# Tracing side-chain swaps in a minibinder for a Sporomusaceae protein

The target is Coil containing protein from Sporomusaceae.

Target sequence: MSTKLTVPDNPTPAQLQYLLSVCSNEMARLGDIVAGYKQDSATKAIRLKRAQARATVKYKGQGNVDYIKALVEIDEDVIAAVDLLDYAEGVYILAKAELDGYDAQFVALRKIAEIRKQEMRSLNG

Starting binder: SISDANLARILKAIAIILKQIANGKAKANIEETLEKVKSLSQKYKKELEEEPDPNMVLMKRIEKNLAEAEKQLAEV

Predicted structure:
Amino acid sequence: MSTKLTVPDNPTPAQLQYLLSVCSNEMARLGDIVAGYKQDSATKAIRLKRAQARATVKYKGQGNVDYIKALVEIDEDVIAAVDLLDYAEGVYILAKAELDGYDAQFVALRKIAEIRKQEMRSLNG
Amino acid sequence: SISDANLARILKAIAIILKQIANGKAKANIEETLEKVKSLSQKYKKELEEEPDPNMVLMKRIEKNLAEAEKQLAEV
Repeated sequence: MSTKLTVPDNPTPAQLQYLLSVCSNEMARLGDIVAGYKQDSATKAIRLKRAQARATVKYKGQGNVDYIKALVEIDEDVIAAVDLLDYAEGVYILAKAELDGYDAQFVALRKIAEIRKQEMRSLNG
Repeated sequence: SISDANLARILKAIAIILKQIANGKAKANIEETLEKVKSLSQKYKKELEEEPDPNMVLMKRIEKNLAEAEKQLAEV
């Protein structure tokens, strides 16, 4: 769990407004980053498929179909494409986890604000 | 950096080669292919050992299966 905020025990309305604003701004910023990393992962997956296809043609005639698959698995262009895809997926996962952390905090803070609002209505009634 | 996905691909390649040898389907280039796998494995092992607290589980499996492939090829 990746949370960036410490929530005080009885937060004032001003403290809640500030914390909600920080979460909202971080979610907007991270949303753009996560989308970019997801697109990069998709690009790297396409490049891997293309590298595999080129390697399959490169090794045509060197053995049966299964043996050619072994050659493709260790092909240097295929390995390089796998490394790039793995890195792209890794940075996406980390950014998504951070975004999800702020989203969870935003939801929790909004619930605290609603509970406080309902409590004030009950006292005035 | 070293990816577990590429180590797993090396393991898959070795498994295919072992199956080819066991089924009597070894081809003229299989010794050359094993040397390529061995060289690649050694490169990755060196890079992996340069990391702090490296996870060597997949590399140890690769080395074990490479040794088995070399042994079986020598018996053919």

Every structure and outcome here is a computational prediction, and none comes from an assay.

## p.Asn6Lys/p.Arg9Lys/p.Leu40Trp

What do two lysines in helix 1 and a tryptophan in helix 2 do?

Prediction: The mutant is inferior to the start by the score, with no reliable pose. Binder Asn6 originally hydrogen-bonds to target Asp83 and the Ile79 backbone, Arg9 forms a salt bridge with target Glu73, and Leu40 rests on target Ile74 and Ile79. Any of these contacts may be disrupted.

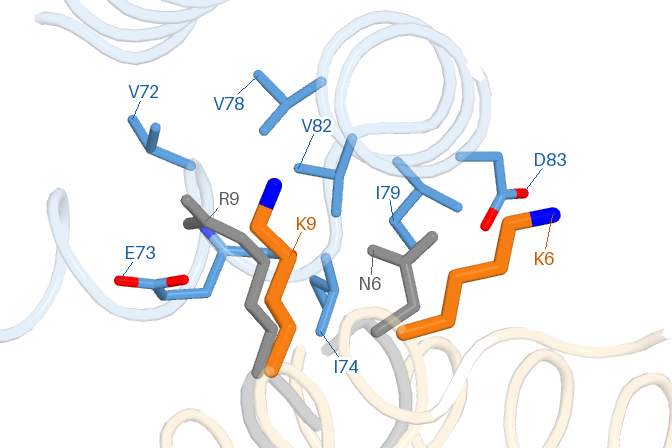
p.Asn6Lys/p.Arg9Lys overlaid on the earlier pose near target Glu73, Ile79 and Asp83, with old side chains gray, new ones orange and target residues blue. The close-ups each come from a single predicted structure, whose polar contacts are dashed; the text goes by what most predictions agree on, which may be fewer bonds.

## p.Gln20Leu/p.Asn29Trp/p.Thr33Arg

How do larger or less polar residues fare around the loop after helix 1?

Prediction: The modelled interaction gets weaker, and its geometry is uncertain. Leucine cannot reproduce the side-chain hydrogen bonding of binder Gln20, which reaches target Asn64. Arginine may be too long to replace Thr33, which bonds to target Tyr67.

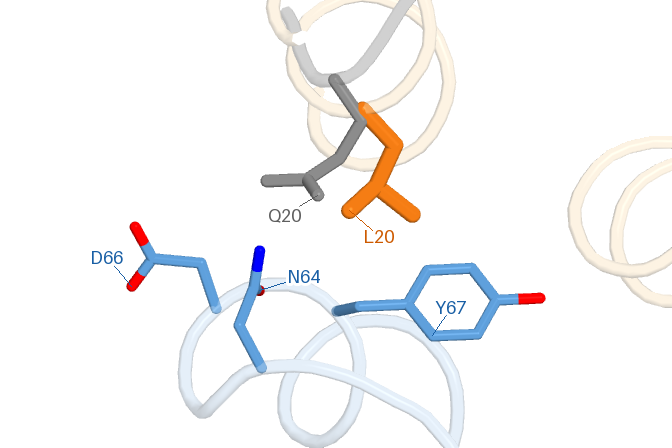
p.Gln20Leu overlaid on the earlier pose beside target Asn64, Asp66 and Tyr67.

## p.Ser3Tyr/p.Asn6Glu/p.Asn29Leu

What follows from two swaps near the N-terminus and one in the loop?

Prediction: The set is computed to be unfavorable, and no placement is convincing. Binder Ser3 and Asn6 lie against target Asp86 and Asp83 respectively, so a glutamate here plausibly meets charge repulsion.

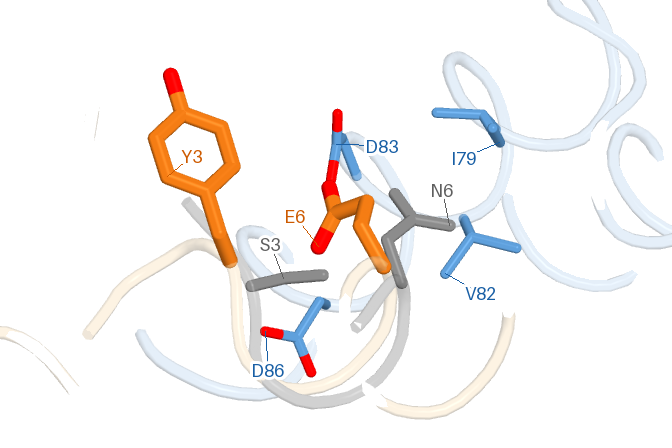
p.Ser3Tyr/p.Asn6Glu overlaid on the earlier pose near target Val82, Asp83 and Asp86.

## p.Lys12Ile/p.Lys27Arg/p.Asn29Thr

How does isoleucine in helix 1 combine with two loop swaps?

Prediction: By the score this mutant is inferior, and it finds no dependable pose. Isoleucine cannot keep the salt bridge from binder Lys12 to target Glu73, a possible cause, since the original loop residues only graze the target.

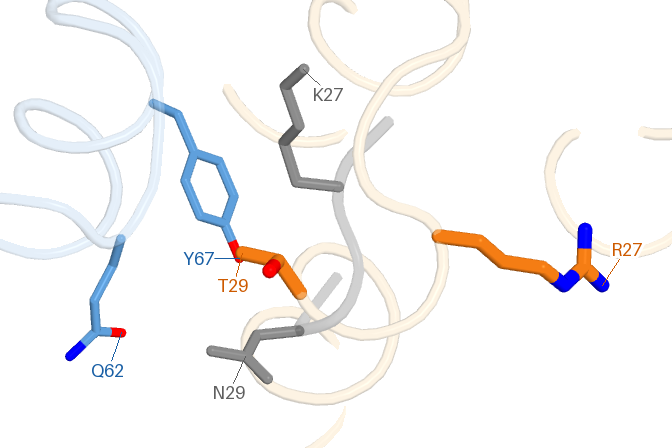
p.Lys27Arg/p.Asn29Thr overlaid on the earlier pose near target Gln62 and Tyr67.

## p.Lys36Val

What does a lone valine in helix 2 do?

Prediction: The modelled interaction weakens, leaving the pose unresolved. Binder Lys36 merely brushes target Ile74, so contacts explain little. Valine's low helix propensity may contribute.

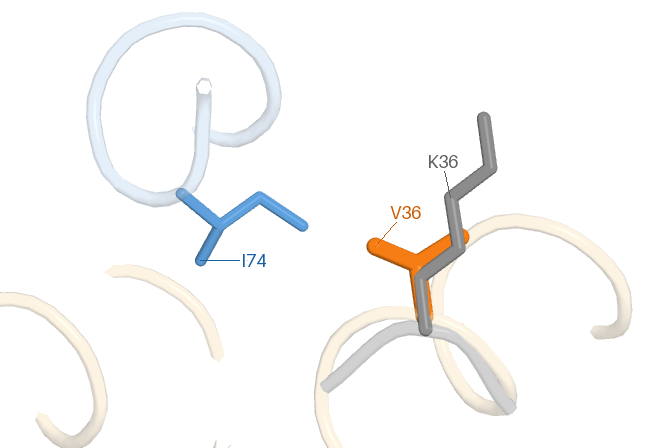
p.Lys36Val overlaid on the earlier pose beside target Ile74.

## p.Glu70Lys

Does reversing a charge in helix 3 matter?

Prediction: The swap is computed to be favorable, and the mutant becomes the running best. Neither residue makes lasting contact with the target, though binder Ile30 now packs against target Tyr67. Added positive charge may suit the target's acidic face from a distance.

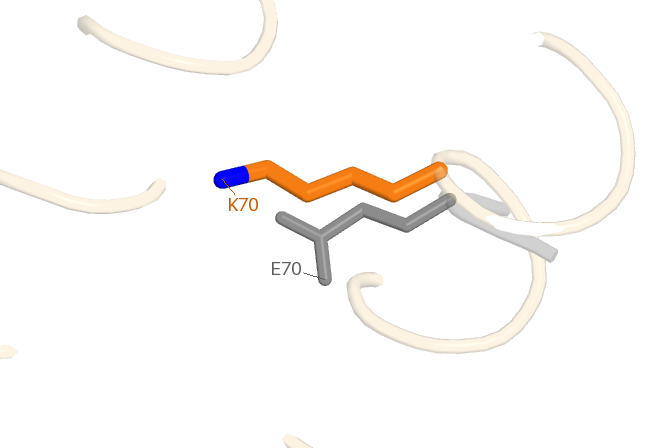
p.Glu70Lys, with no target residue near enough to draw.

## p.Ala5Ile/p.Arg9Tyr/p.Lys36Phe

How are three more hydrophobic side chains received in helices 1 and 2?

Prediction: The mutant is far inferior to the running best by the score, without a trustworthy pose. Binder Ala5 and Lys36 hardly meet the target, whereas replacing Arg9 removes a salt bridge to target Glu73. That loss is a reasonable suspect, though it is not isolated.

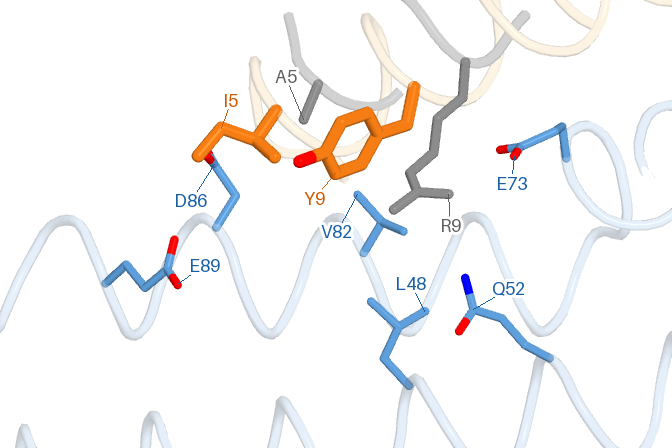
p.Ala5Ile/p.Arg9Tyr overlaid on the earlier pose near target Glu73, Val82 and Asp86.

## p.Gln20Phe

What happens with an aromatic ring late in helix 1?

Prediction: The modelled interaction gets weaker. Binder Phe20 lies against target Asn64, Asp66 and Tyr67 but gives up glutamine's hydrogen bond to Asn64. Binder Ser3 also loses a bond to target Asp83, and Ile16 leaves target Asp66. In this setting, the ring's packing apparently fails to compensate.

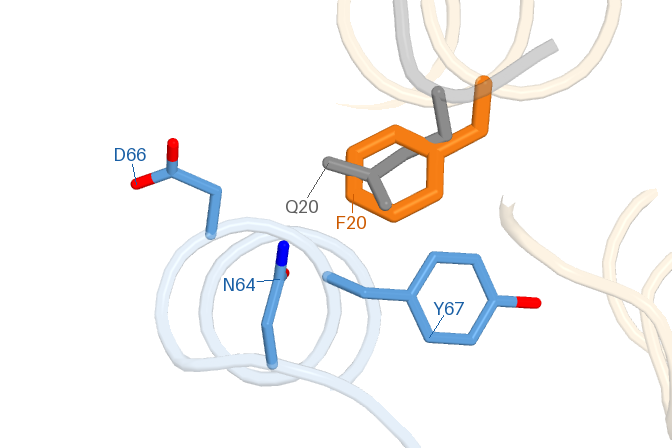
p.Gln20Phe beside target Asn64, Asp66 and Tyr67.

## p.Asn6His/p.Ile16Met/p.Lys36Tyr

What do histidine and methionine in helix 1 do alongside tyrosine in helix 2?

Prediction: The mutant is far superior by the score, and all three swaps join the running best. Binder Tyr36 packs against target Ile74 and hydrogen-bonds to the backbone of Ile74 and Glu76, as a ring tipped with a hydroxyl can. Binder His6 keeps the bond to target Asp83 and the packing on Ile79 and Val82, but drops the Ile79 backbone bond. Flexible Met16 adds target Tyr67 to its neighbors.

The pose shifts: binder Gln20 now bonds to the target Gln62 backbone, and Lys12 loses its salt bridge to target Glu73. No single swap can take the credit.

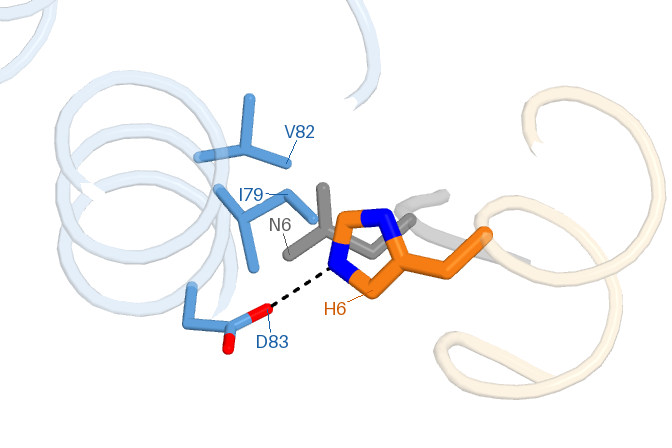
p.Asn6His beside target Ile79, Val82 and Asp83.

## p.Tyr36Phe/p.Val37Ala/p.Tyr44Glu

What comes of trimming three side chains along helix 2?

Prediction: This is computed to be strongly unfavorable, with no credible pose. Phenylalanine lacks the hydroxyl that presumably links binder Tyr36 to the target backbone. Binder Val37 and Tyr44 only skim target Ile74 and Ile79, but replacing them could also disturb the binder's fold.

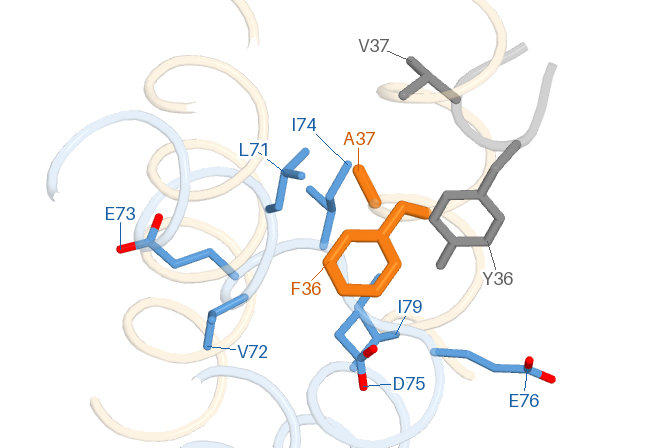
p.Tyr36Phe/p.Val37Ala overlaid on the earlier pose near target Ile74, Glu76 and Ile79.

## p.Gln20Phe/p.Asn29Gly/p.Glu31Lys

How does phenylalanine fare with a loop glycine and a helix 2 lysine?

Prediction: The modelled interaction gets stronger, making this mutant the running best. Binder Phe20 packs against target Asp66 and Tyr67, while Gly29 barely reaches target Gln62. Both positions surrender hydrogen bonds to Gln62, and Lys31 has no stable target contact.

The pose moves again, bringing binder Ile10 onto target Ile79 and Ile17 onto target Tyr67. Glycine may free the loop, and lysine may complement the target's acidity. Since Phe20 alone was unfavorable earlier, context seems to matter.

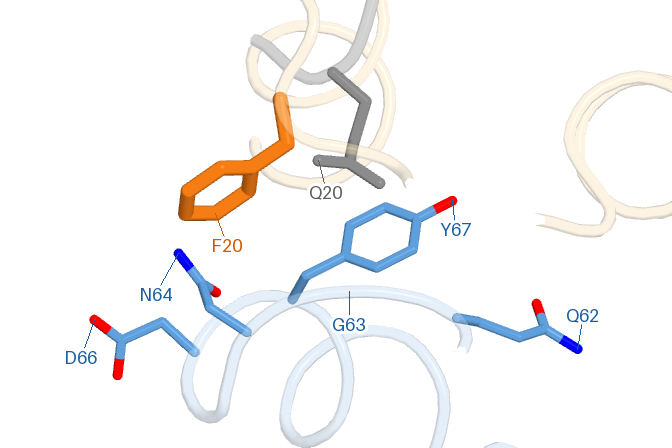
p.Gln20Phe near target Gln62, Asp66 and Tyr67.

## p.Ala13Pro/p.Ala26Tyr/p.Gly29Val

What about proline in helix 1 and bulkier loop residues?

Prediction: The mutant is much inferior by the score and cannot be placed reliably. Binder Ala13 sits against target Ala70 and Glu73, where proline would probably distort helix 1. Tyrosine may also crowd the spot where binder Ala26 meets target Tyr67.

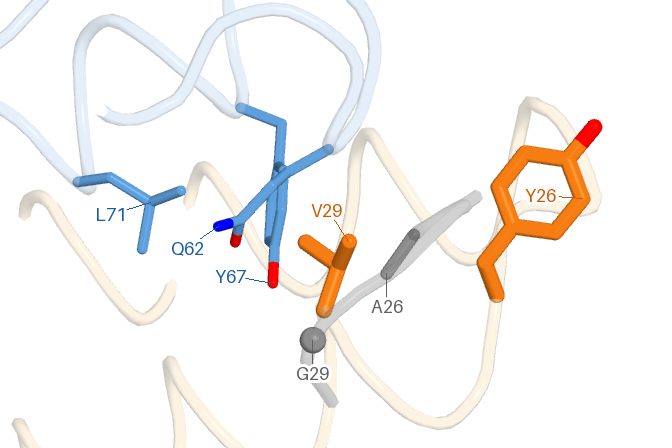
p.Ala26Tyr/p.Gly29Val overlaid on the earlier pose near target Gln62, Tyr67 and Leu71.

## p.His6Asn/p.Lys27Ser/p.Gly29Leu

How does restoring asparagine combine with two loop swaps?

Prediction: The modelled interaction gets much weaker, and the pose is in doubt. Binder His6 bonds to target Asp83, but asparagine did so too in earlier designs. The loop may matter instead: binder Lys27 packs against target Gln62 and Gly63, and leucine removes glycine's backbone freedom.

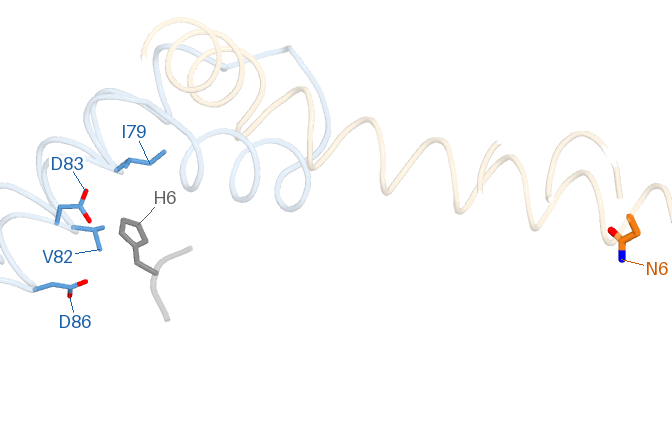
p.His6Asn overlaid on the earlier pose near target Ile79, Val82 and Asp83.

## p.Phe20His

What does a smaller, polar ring do in helix 1?

Prediction: The swap is computed to be roughly neutral, so the running best stands. Binder His20 retains target Tyr67 but loses Asp66. Elsewhere, binder Ile14 reaches target Ile74, Met16 reaches target Ala70, and Tyr36 bonds to the target Glu76 backbone, perhaps offsetting that loss.

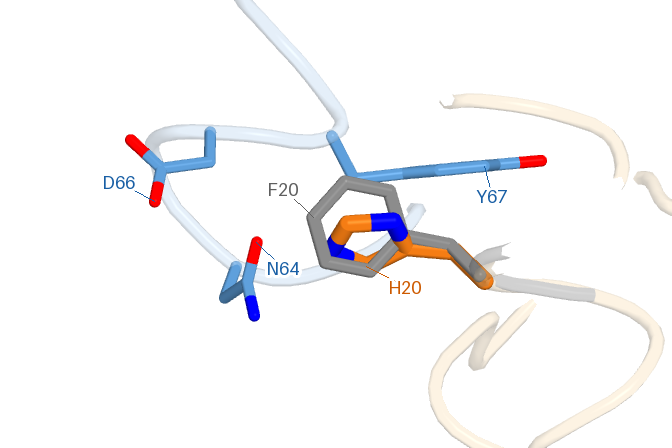
p.Phe20His beside target Asn64, Asp66 and Tyr67.

## p.Ile10Phe/p.Ile21Val/p.Tyr36Val

What results from resizing three side chains in helices 1 and 2?

Prediction: The combination is computed to be unfavorable. Binder Phe10 and Val21 preserve the packing on target Ile79 and Tyr67, respectively. Val36, however, scarcely reaches target Ile74 and loses tyrosine's backbone bond. Binder His6 also lets go of target Ile79 and Asp83. These losses probably outweigh new packing on target Leu71 and Asp86.

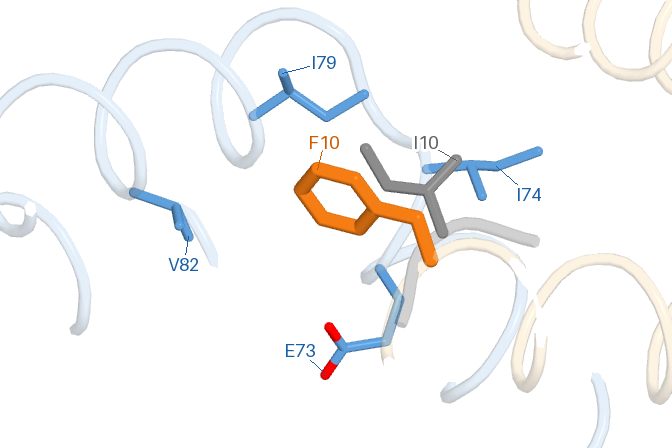
p.Ile10Phe near target Ile74, Ile79 and Val82.

## p.Ile10Thr/p.Ile17Met/p.Ala28Val

How does replacing two helix 1 isoleucines and a loop alanine play out?

Prediction: By the score, the mutant is inferior. Binder Met17 keeps isoleucine's partners, target Tyr67, Ala70, Leu71 and Ile74. Smaller, polar Thr10 largely withdraws from target Ile79, Val28 loses a backbone bond to target Gln62, and Leu40 leaves target Ile74. Thinner hydrophobic packing and a looser loop could both contribute.

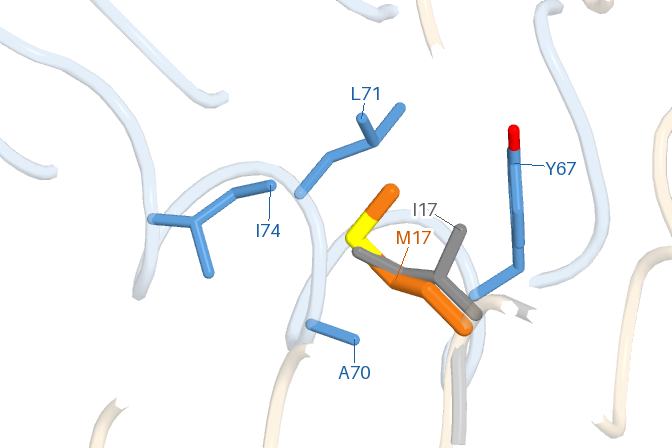
p.Ile17Met beside target Tyr67, Ala70, Leu71 and Ile74.

## p.Ala13Ser/p.Ile21Thr/p.Ala28Glu

What do three polar replacements in helix 1 and the loop do?

Prediction: The modelled interaction is essentially unchanged, and the swaps are not kept. Binder Ser13 holds target Ala70 but not Glu73, and Thr21 still touches target Tyr67. Glu28 loses the backbone bond to target Gln62 while adding packing on Gly61, and binder Ile14 gains target Ile74. Gains and losses appear to balance.

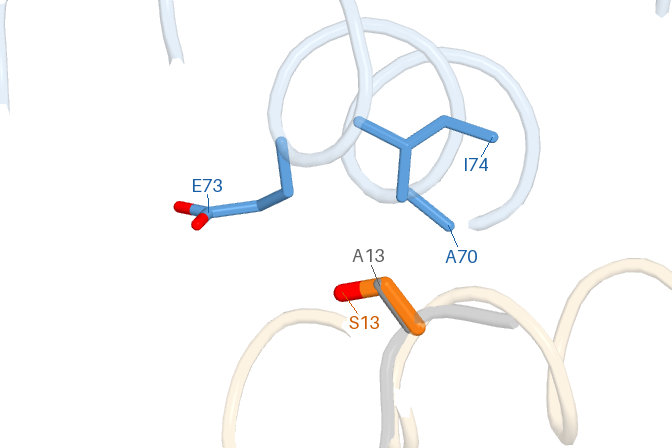
p.Ala13Ser near target Ala70, Glu73 and Ile74.

## What this target wants

The best design carries p.Asn6His/p.Ile16Met/p.Gln20Phe/p.Asn29Gly/p.Glu31Lys/p.Lys36Tyr/p.Glu70Lys. It is far superior to the start by the score, with a confidently predicted interface.

Final binder: SISDAHLARILKAIAMILKFIANGKAKAGIKETLEYVKSLSQKYKKELEEEPDPNMVLMKRIEKNLAEAKKQLAEV

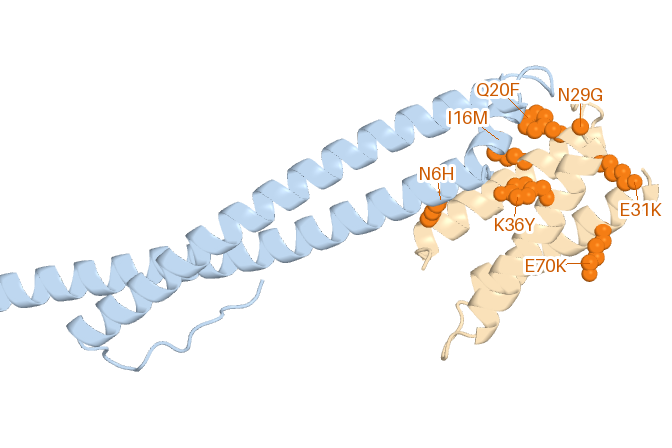
The whole final complex, with the target pale blue, the binder pale orange and side chains that differ from the start as orange spheres.

The predictions favor hydrophobic binder residues Ile10, Ile17 and Leu40 over the strip formed by target Tyr67, Ala70, Leu71, Ile74 and Ile79. Binder position 13 suits a small residue, and in the final setting position 20 accepts phenylalanine or histidine against target Tyr67, which binder Ile21 and Ala26 also touch.

Polar anchors surround this strip: binder His6 bonds to target Asp83, Arg9 pairs with target Glu73, and Tyr36 bonds to the target Ile74 backbone. The backbone of binder residues 27 and 28 meets that of target Gln62, with glycine nearby at binder position 29. Away from the interface, lysine is favored over glutamate at binder position 70, and possibly 31.

The predictions argue against valine at binder position 36. On weaker evidence from combined swaps, they also disfavor removing Arg9 or the Tyr36 hydroxyl, placing an acid opposite target Asp83, putting proline in helix 1 and adding bulky hydrophobic residues to the loop.